User: The target is a stress-response A/B barrel domain-containing protein from Tremellomycetes.

Target sequence: MGKIIHIVLWKLKGNHEVAKEAISALYKVPGAESMKLGPPLIDARAKGFNWGLYSVFSSSEALQKYAVSEEHVKVVENNVKPNIEDILAYDFELDA

Starting nanobody, numbered sequentially: EVQLVESGGGLVQAGGSLRLSCVASGISERSEFFAWYRQPPGNERDWVATIFGDIILYADSVKGRFTVSRDNAKNTLYLQMNSLEPEDTATYYCWDLDNFIWGQGTLVTVSS

The two are predicted to dock like this:
């Protein structure tokens, strides 16, 4: 049972710097072993997604508990959802 | 426009059973990450269970009594609730974690 790599890509809406700052509230949500936000290196290859999350969880169970936590739900509702027009999540097991 | 529709709620005596359904349409048809929540009268929503692909987790308060299952052909998520207690009285919601969409809820009332 390996670690889970949790990748999320967004298409930001509105003022992008405001959106990025709002989404940075995810850093305050506990549960991930590590978490990083960043832009695509090459916009043309990113198919319109312009902000991304890379995060690591100790297990699928840890990812699920993070996702349903009160802290995460509040950040999603208040900080993420208002600032995005599209989302893509891609999860895989490290060393599977 | 509505992408998650819950049904199957109703009045049941303690010890009884109900099966709730959550029918996904539109973008939620492809979602793999759902949760059941419940909101008791006058209280905040509480997490009940998640399904993430084939991996299912339950809150301690329902473990052993509730079972989540999925019928992909019908785009439907089920919550089988057994050995119901008055404390299980709530409006039950499904939530699509991939798209951040809540359903409208279905009321379950468990009488003593």
């Amino acid at each position: 049972m390996g670690k889970i790599i949790h990748i999320v890509l967004w298409k930001l809406k509105g003022n992008h710097e405001v959106a990025k700052e709002a989404i940075s509230a995810l850093y305050k949500v506990p549960g991930a072993e590590s978490m990083k936000l960043g832009p695509p290196l090459i916009d043309a290859r990113a198919k319109g997604f312009n902000w991304g999350l890379y995060s690591v969880f100790s297990s699928s169970e840890a990812l699920q508990k993070y996702a349903v936590s009160e802290e995460h739900v509040k950040v999603v509702e208040n900080n993420v959802k208002p600032n995005i027009e599209d989302i893509l999540a891609y999860d895989f097991e490290l060393d599977a | 426009e509505v992408q998650l529709v819950e049904s199957g709620g109703g009045l049941v005596q303690a010890g009884g059973s109900l099966r709730l359904s959550c029918v996904a349409s539109g973008i939620s048809e492809r979602s793999e990450f759902f949760a059941w929540y419940r909101q008791p009268p006058g209280n905040e929503r509480d997490w009940v269970a998640t399904i993430f692909g084939d991996i299912i987790l339950y809150a301690d308060s329902v473990k052993g009594r509730f079972t989540v299952s999925r019928d992909n052909a019908k785009n439907t998520l089920y919550l089988q609730m057994n050995s119901l207690e008055p404390e299980d009285t709530a409006t039950y919601y499904c939530w699509d974690l991939d798209n951040f969409i809540w359903g409208q809820g279905t009321l379950v009332t468990v009488s003593s």

Advisor: All structures and binding effects here are computed rather than measured, and may be mistaken.

User: What does F33P+T50K+F52L+I55S do to the nanobody?

Advisor: In CDR1, F33 rests on target Q64 and A67. In CDR2, T50 hydrogen-bonds to target Q64 and touches V68, F52 contacts L63, Q64 and D91, and I55 grazes S60, E61 and Q64. The calculation strongly disfavors this variant, and no reliable pose emerges. Reshaping so much of one patch probably spoils the fit.

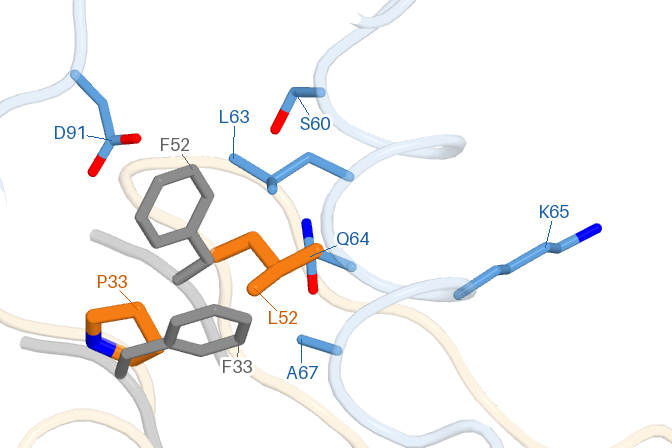
F52L and F33P near target L63, Q64 and A67, with old side chains gray, new ones orange and target residues blue. These views use one predicted model apiece and draw its polar contacts as dashes; some don't hold up in repeat predictions, and the text doesn't count them.

User: What about T50G+L57P?

Advisor: T50 holds target Q64 and V68, while L57, also in CDR2, lies against E61 and Q64. The pair is predicted to be very harmful, leaving the binding mode uncertain. Glycine loses the hydroxyl, and proline may distort the backbone.

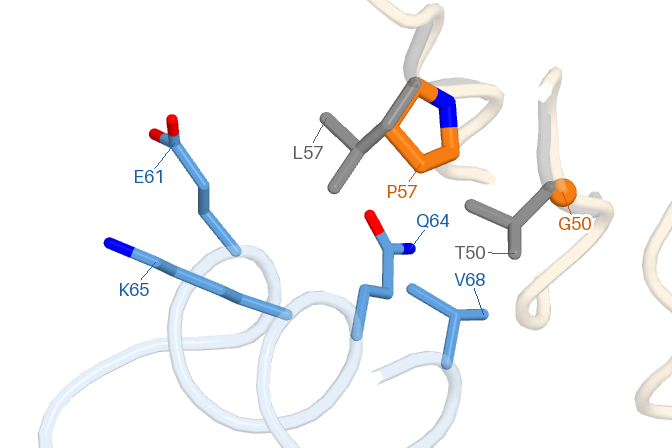
L57P and T50G with target E61, Q64 and V68.

User: And F33W alone?

Advisor: F33 covers target Q64 and A67. The mutation is predicted to be harmless. Tryptophan also reaches L63, so there seems to be room for a larger ring, but without a clear gain the starting design remains the reference.

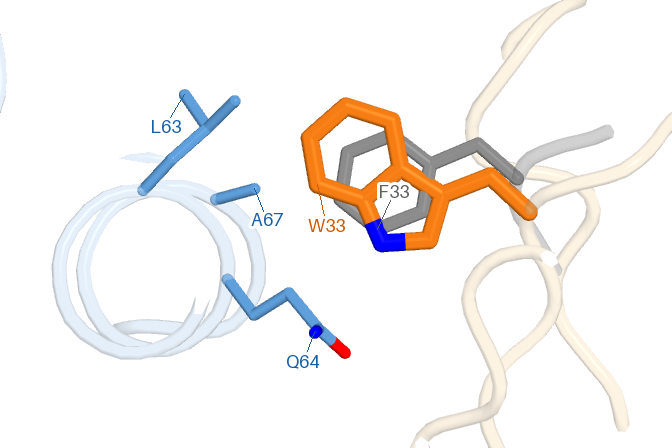
F33W beside target L63, Q64 and A67.

User: How does F33W+F52H+I55E+L57Y fare?

Advisor: F33, F52 and L57 all lean on target Q64 and nearby residues, while I55 only brushes that helix. This variant is favored by the calculation and becomes the reference. W33 contacts target L63 and A67, H52 has no lasting contact, E55 hydrogen-bonds to S60, and Y57 lies on E61 and Q64. The added hydrogen bond may help, but the four mutations cannot be credited separately.

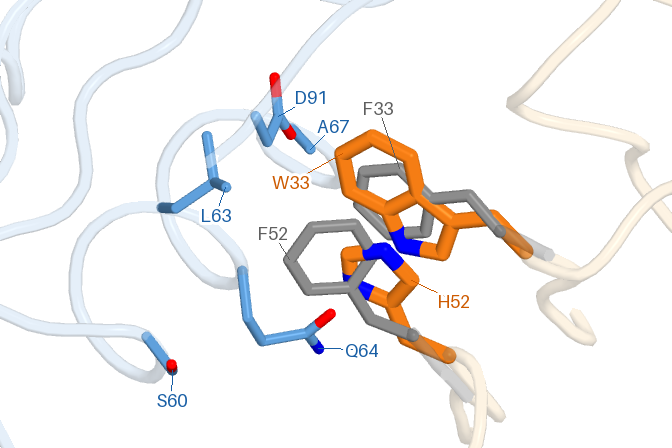
F33W and F52H near target L63, Q64, A67 and D91.

User: What happens with E29I+R30S+W33A+F100Y?

Advisor: E29 and R30 in CDR1 have no stable target contact, and W33 sits on target L63 and A67. F100 in CDR3 nestles against target V76, K81 and I87, with a backbone hydrogen bond to K81. The set is predicted to be very harmful, and the nanobody cannot be placed reliably. Removing the large ring at 33 is one plausible cause.

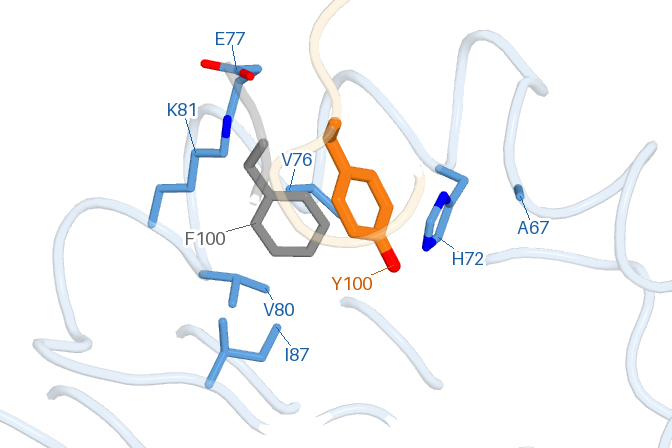
F100Y among target V76, K81 and I87.

User: What does T50R+Y57A do?

Advisor: Both old residues engage target Q64, T50 through a hydrogen bond, and Y57 also covers E61. The calculation heavily disfavors the pair and finds no dependable pose. Arginine may be too long for this spot, while alanine gives up the ring's packing.

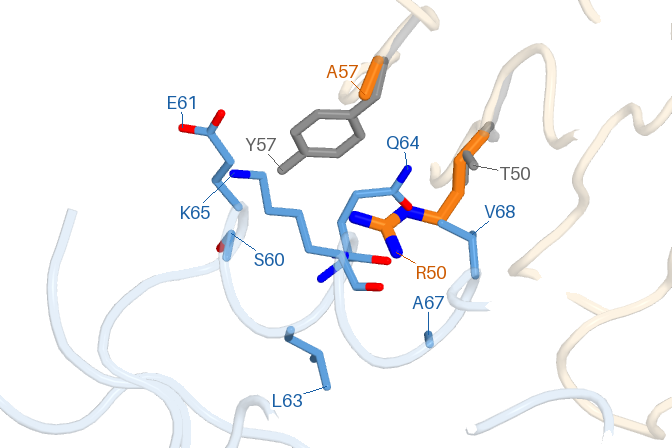
T50R and Y57A near target E61, Q64 and V68.

User: And T50F+Y57L?

Advisor: These replace the same contacts with target Q64 and E61. Again the prediction is very harmful, with no settled pose. Leucine was accommodated at 57 in the starting design, so suspicion falls on F50, which is bulky and cannot replace threonine's hydrogen bond.

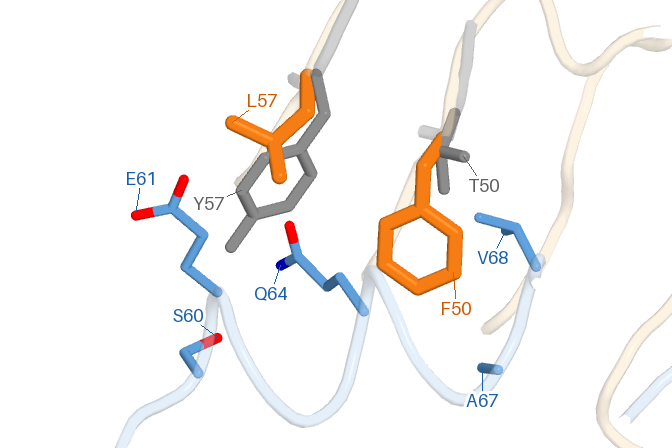
T50F and Y57L beside target E61, Q64 and V68.

User: What about Y57E?

Advisor: Y57 lies across target E61 and Q64. This single mutation is strongly disfavored, and the pose becomes uncertain. Glutamate removes the ring and would put a negative charge beside target E61, so lost packing and repulsion probably both contribute.

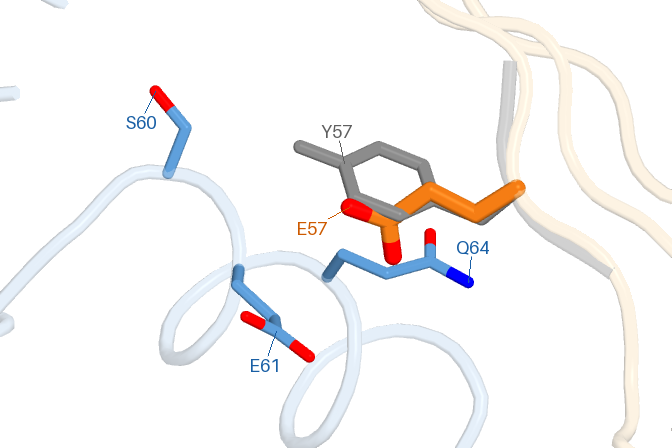
Y57E with target S60, E61 and Q64.

User: How does F100Y do alone?

Advisor: F100 contacts target V76, K81 and I87. The mutation is predicted to be very helpful and joins the reference. Y100 keeps those contacts and the backbone bond to K81, adds packing on V80 and I84, and hydrogen-bonds to target W10. Tyrosine seems to suit a largely hydrophobic pocket that offers a partner for its hydroxyl. The earlier loss with F100Y therefore probably came from the accompanying CDR1 mutations.

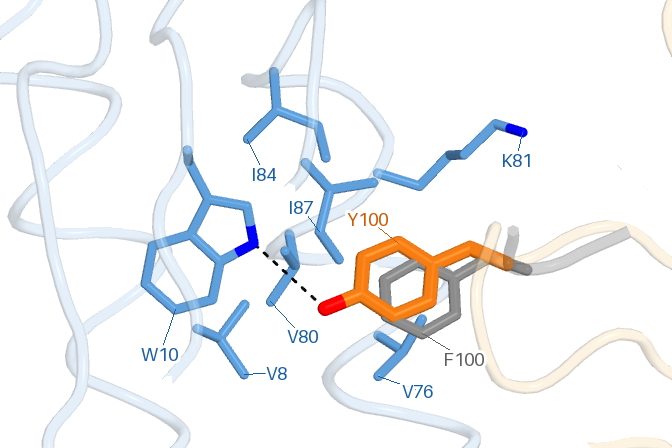
F100Y among target W10, V76, V80, K81, I84 and I87.

User: What about L97P+Y100S?

Advisor: L97 in CDR3 touches target A67, and Y100 fills the pocket by W10. The calculation disfavors this variant by a wide margin and yields no trustworthy pose. Serine keeps a hydroxyl but is likely too short to fill the pocket, and proline may bend the loop.

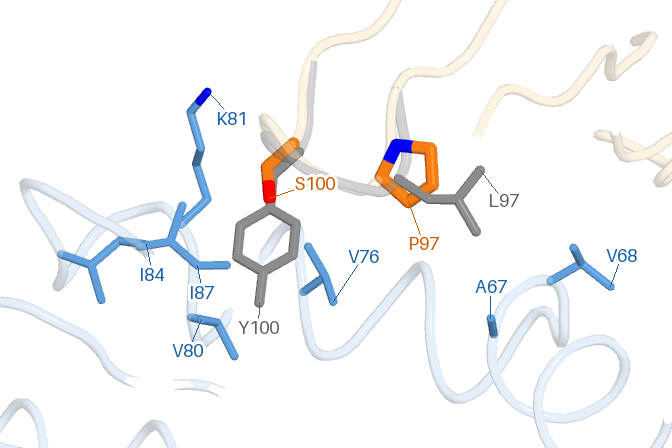
Y100S and L97P near target A67, V76, K81 and I87.

User: And F34L+L97V?

Advisor: F34 in CDR1 has no regular target contact, while L97 rests on target A67. The pair is predicted to be helpful, and both mutations enter the reference. L34 still makes no lasting contact, V97 only skims A67, and nanobody E44 sits near the like-charged target E70. These contacts do not explain the gain.

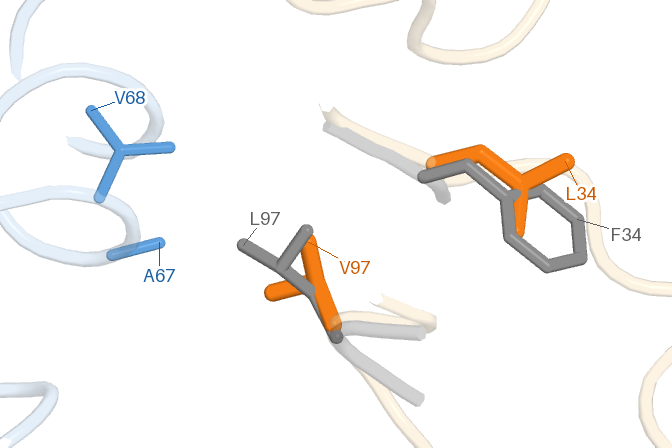
L97V and F34L with target A67 and V68.

User: What does I56T do?

Advisor: I56 in CDR2 does not consistently touch the target. The mutation is predicted to be harmless, but is not kept. T56 makes no stable contact either. Nanobody W33 gains a hydrogen bond to target Q64 as E55 loses its bond to S60, which may balance out.

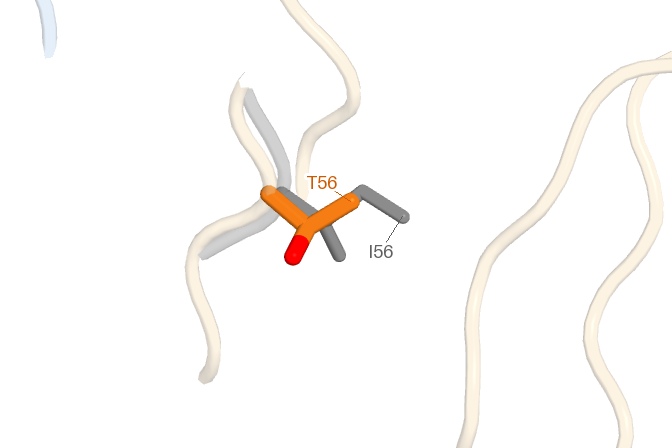
I56T, with no target residue close enough to draw.

User: How about S28D+E29I?

Advisor: Neither CDR1 residue has a persistent target contact. The calculation is indifferent, so the reference stands. Both new side chains also stay off the target, which probably explains the tolerance. Elsewhere, nanobody E44 gains a salt bridge to target K74 and D98 touches A89, while R45 loses its salt bridge to E77.

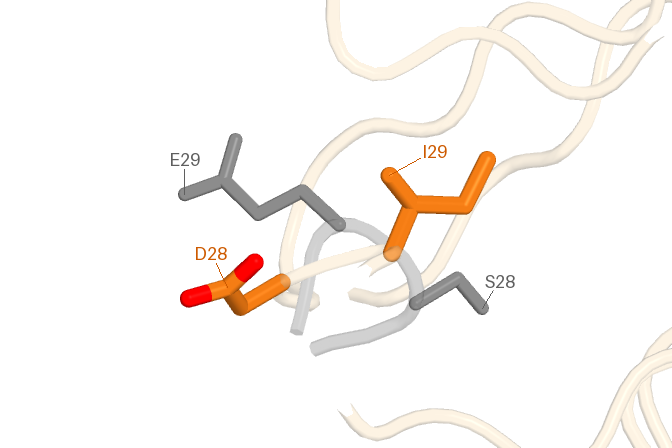
S28D and E29I, with no target residue within drawing range.

User: What happens with E55S+Y57F+N99S+Y100F?

Advisor: E55 hydrogen-bonds to target S60, Y57 covers E61 and Q64, N99 grazes I87, and Y100 bonds to W10. This variant is predicted to be harmful. F57 keeps its packing, but S55 and S99 lose contact, and F100 gives up target W10, V80 and I84. The salt bridge from nanobody R45 also goes. Reversing the helpful F100Y likely accounts for part of the loss.

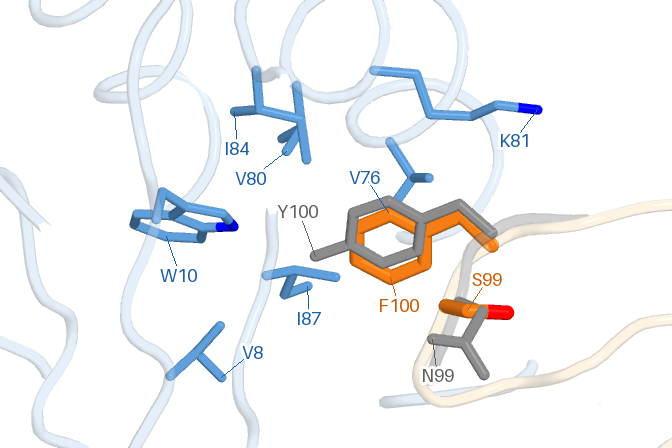
Y100F and N99S near target W10, V80, I84 and I87.

User: And S28D by itself?

Advisor: S28 makes no lasting target contact. The mutation is predicted to be neutral and is not carried forward. D28 stays clear of the target too. Nanobody R45 again loses its salt bridge to target E77, suggesting that this bridge is dispensable.

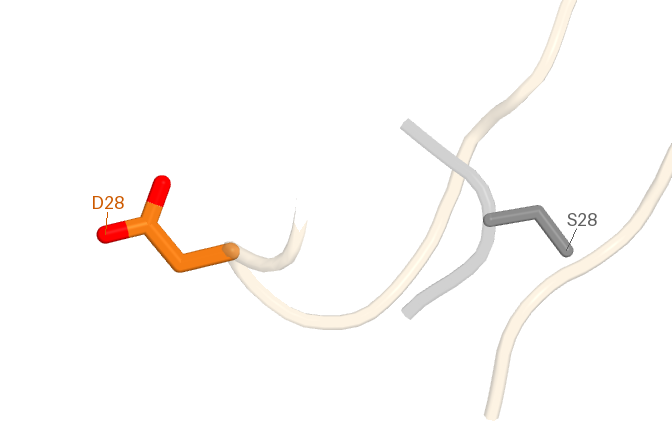
S28D, with no target residue near enough to show.

User: What about T50N+E55R+Y100H+I101V?

Advisor: T50 and E55 hydrogen-bond to target Q64 and S60, respectively, Y100 occupies the W10 pocket, and I101 brushes K81. The calculation strongly disfavors the set, and the pose shifts. N50 still bonds to Q64, but R55 and V101 lose contact, and H100 moves to target V73 and E77. Nanobody K63 gains a salt bridge to target E61, while Y37 loses its bond to the V68 backbone. Vacating the pocket probably costs more than the new contacts return.

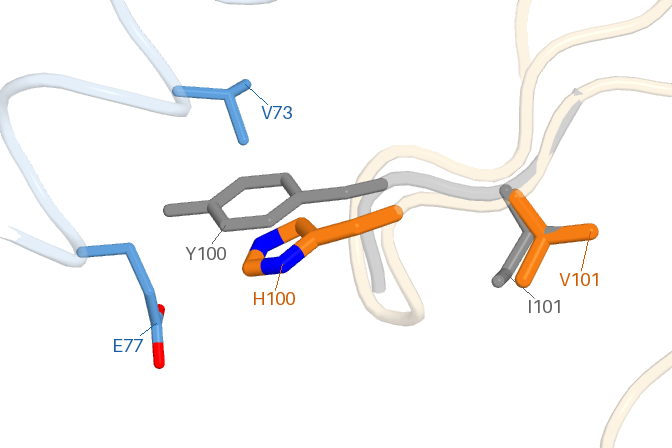
Y100H and I101V with target V73 and E77.

User: How does W33L+Y57Q fare?

Advisor: W33 lies on target L63 and A67, and Y57 on E61 and Q64. The pair is predicted to be very harmful. L33 only grazes Q64 and A67, while Q57 retains both contacts and hydrogen-bonds to the E61 backbone. Nanobody H52 gains a bond to target S60, but T50 loses its bond to Q64 and R45 its salt bridge. The new polar contacts apparently cannot replace two broad rings.

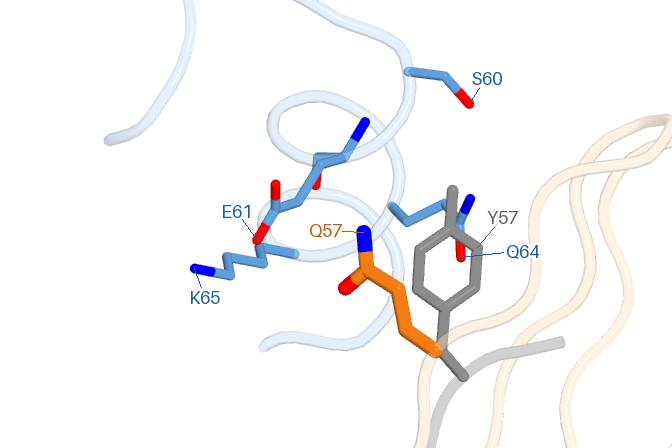
Y57Q beside target S60, E61, Q64 and K65.

User: Which design is best overall, and what does this target want?

Advisor: The best carries F33W+F34L+F52H+I55E+L57Y+L97V+F100Y and is strongly favored over the start, with a confidently predicted interface.

Final sequence: EVQLVESGGGLVQAGGSLRLSCVASGISERSEWLAWYRQPPGNERDWVATIHGDEIYYADSVKGRFTVSRDNAKNTLYLQMNSLEPEDTATYYCWDVDNYIWGQGTLVTVSS

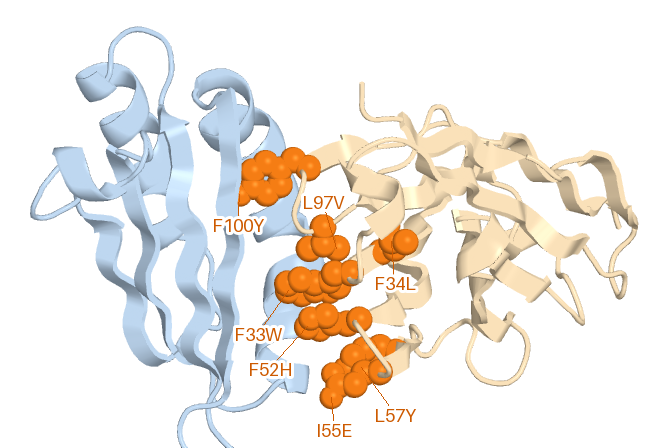
The whole final complex, with the target pale blue, the nanobody pale orange and side chains that differ from the start as orange spheres.

The predictions most clearly favor tyrosine at nanobody position 100, hydrogen-bonding to target W10 and packing among V76, V80, K81, I84 and I87.

Along the target helix from S60 to V68, they favor an aromatic at nanobody 33, a small hydrogen-bonding threonine at 50, and a large uncharged side chain such as tyrosine at 57. E55 adds a bond to target S60, though its own benefit is not isolated. In the nanobody framework, Y37 and W47 hold target V68 and W102 bonds to E77, while W95 in CDR3 rests on V76. These four remain untested by mutation.

Nanobody positions 28, 29 and 56 appear tolerant. The predictions argue against a negative charge at 57 and, from combined mutations only, against shrinking 33 or 100, placing bulk at 50, or introducing prolines at the interface.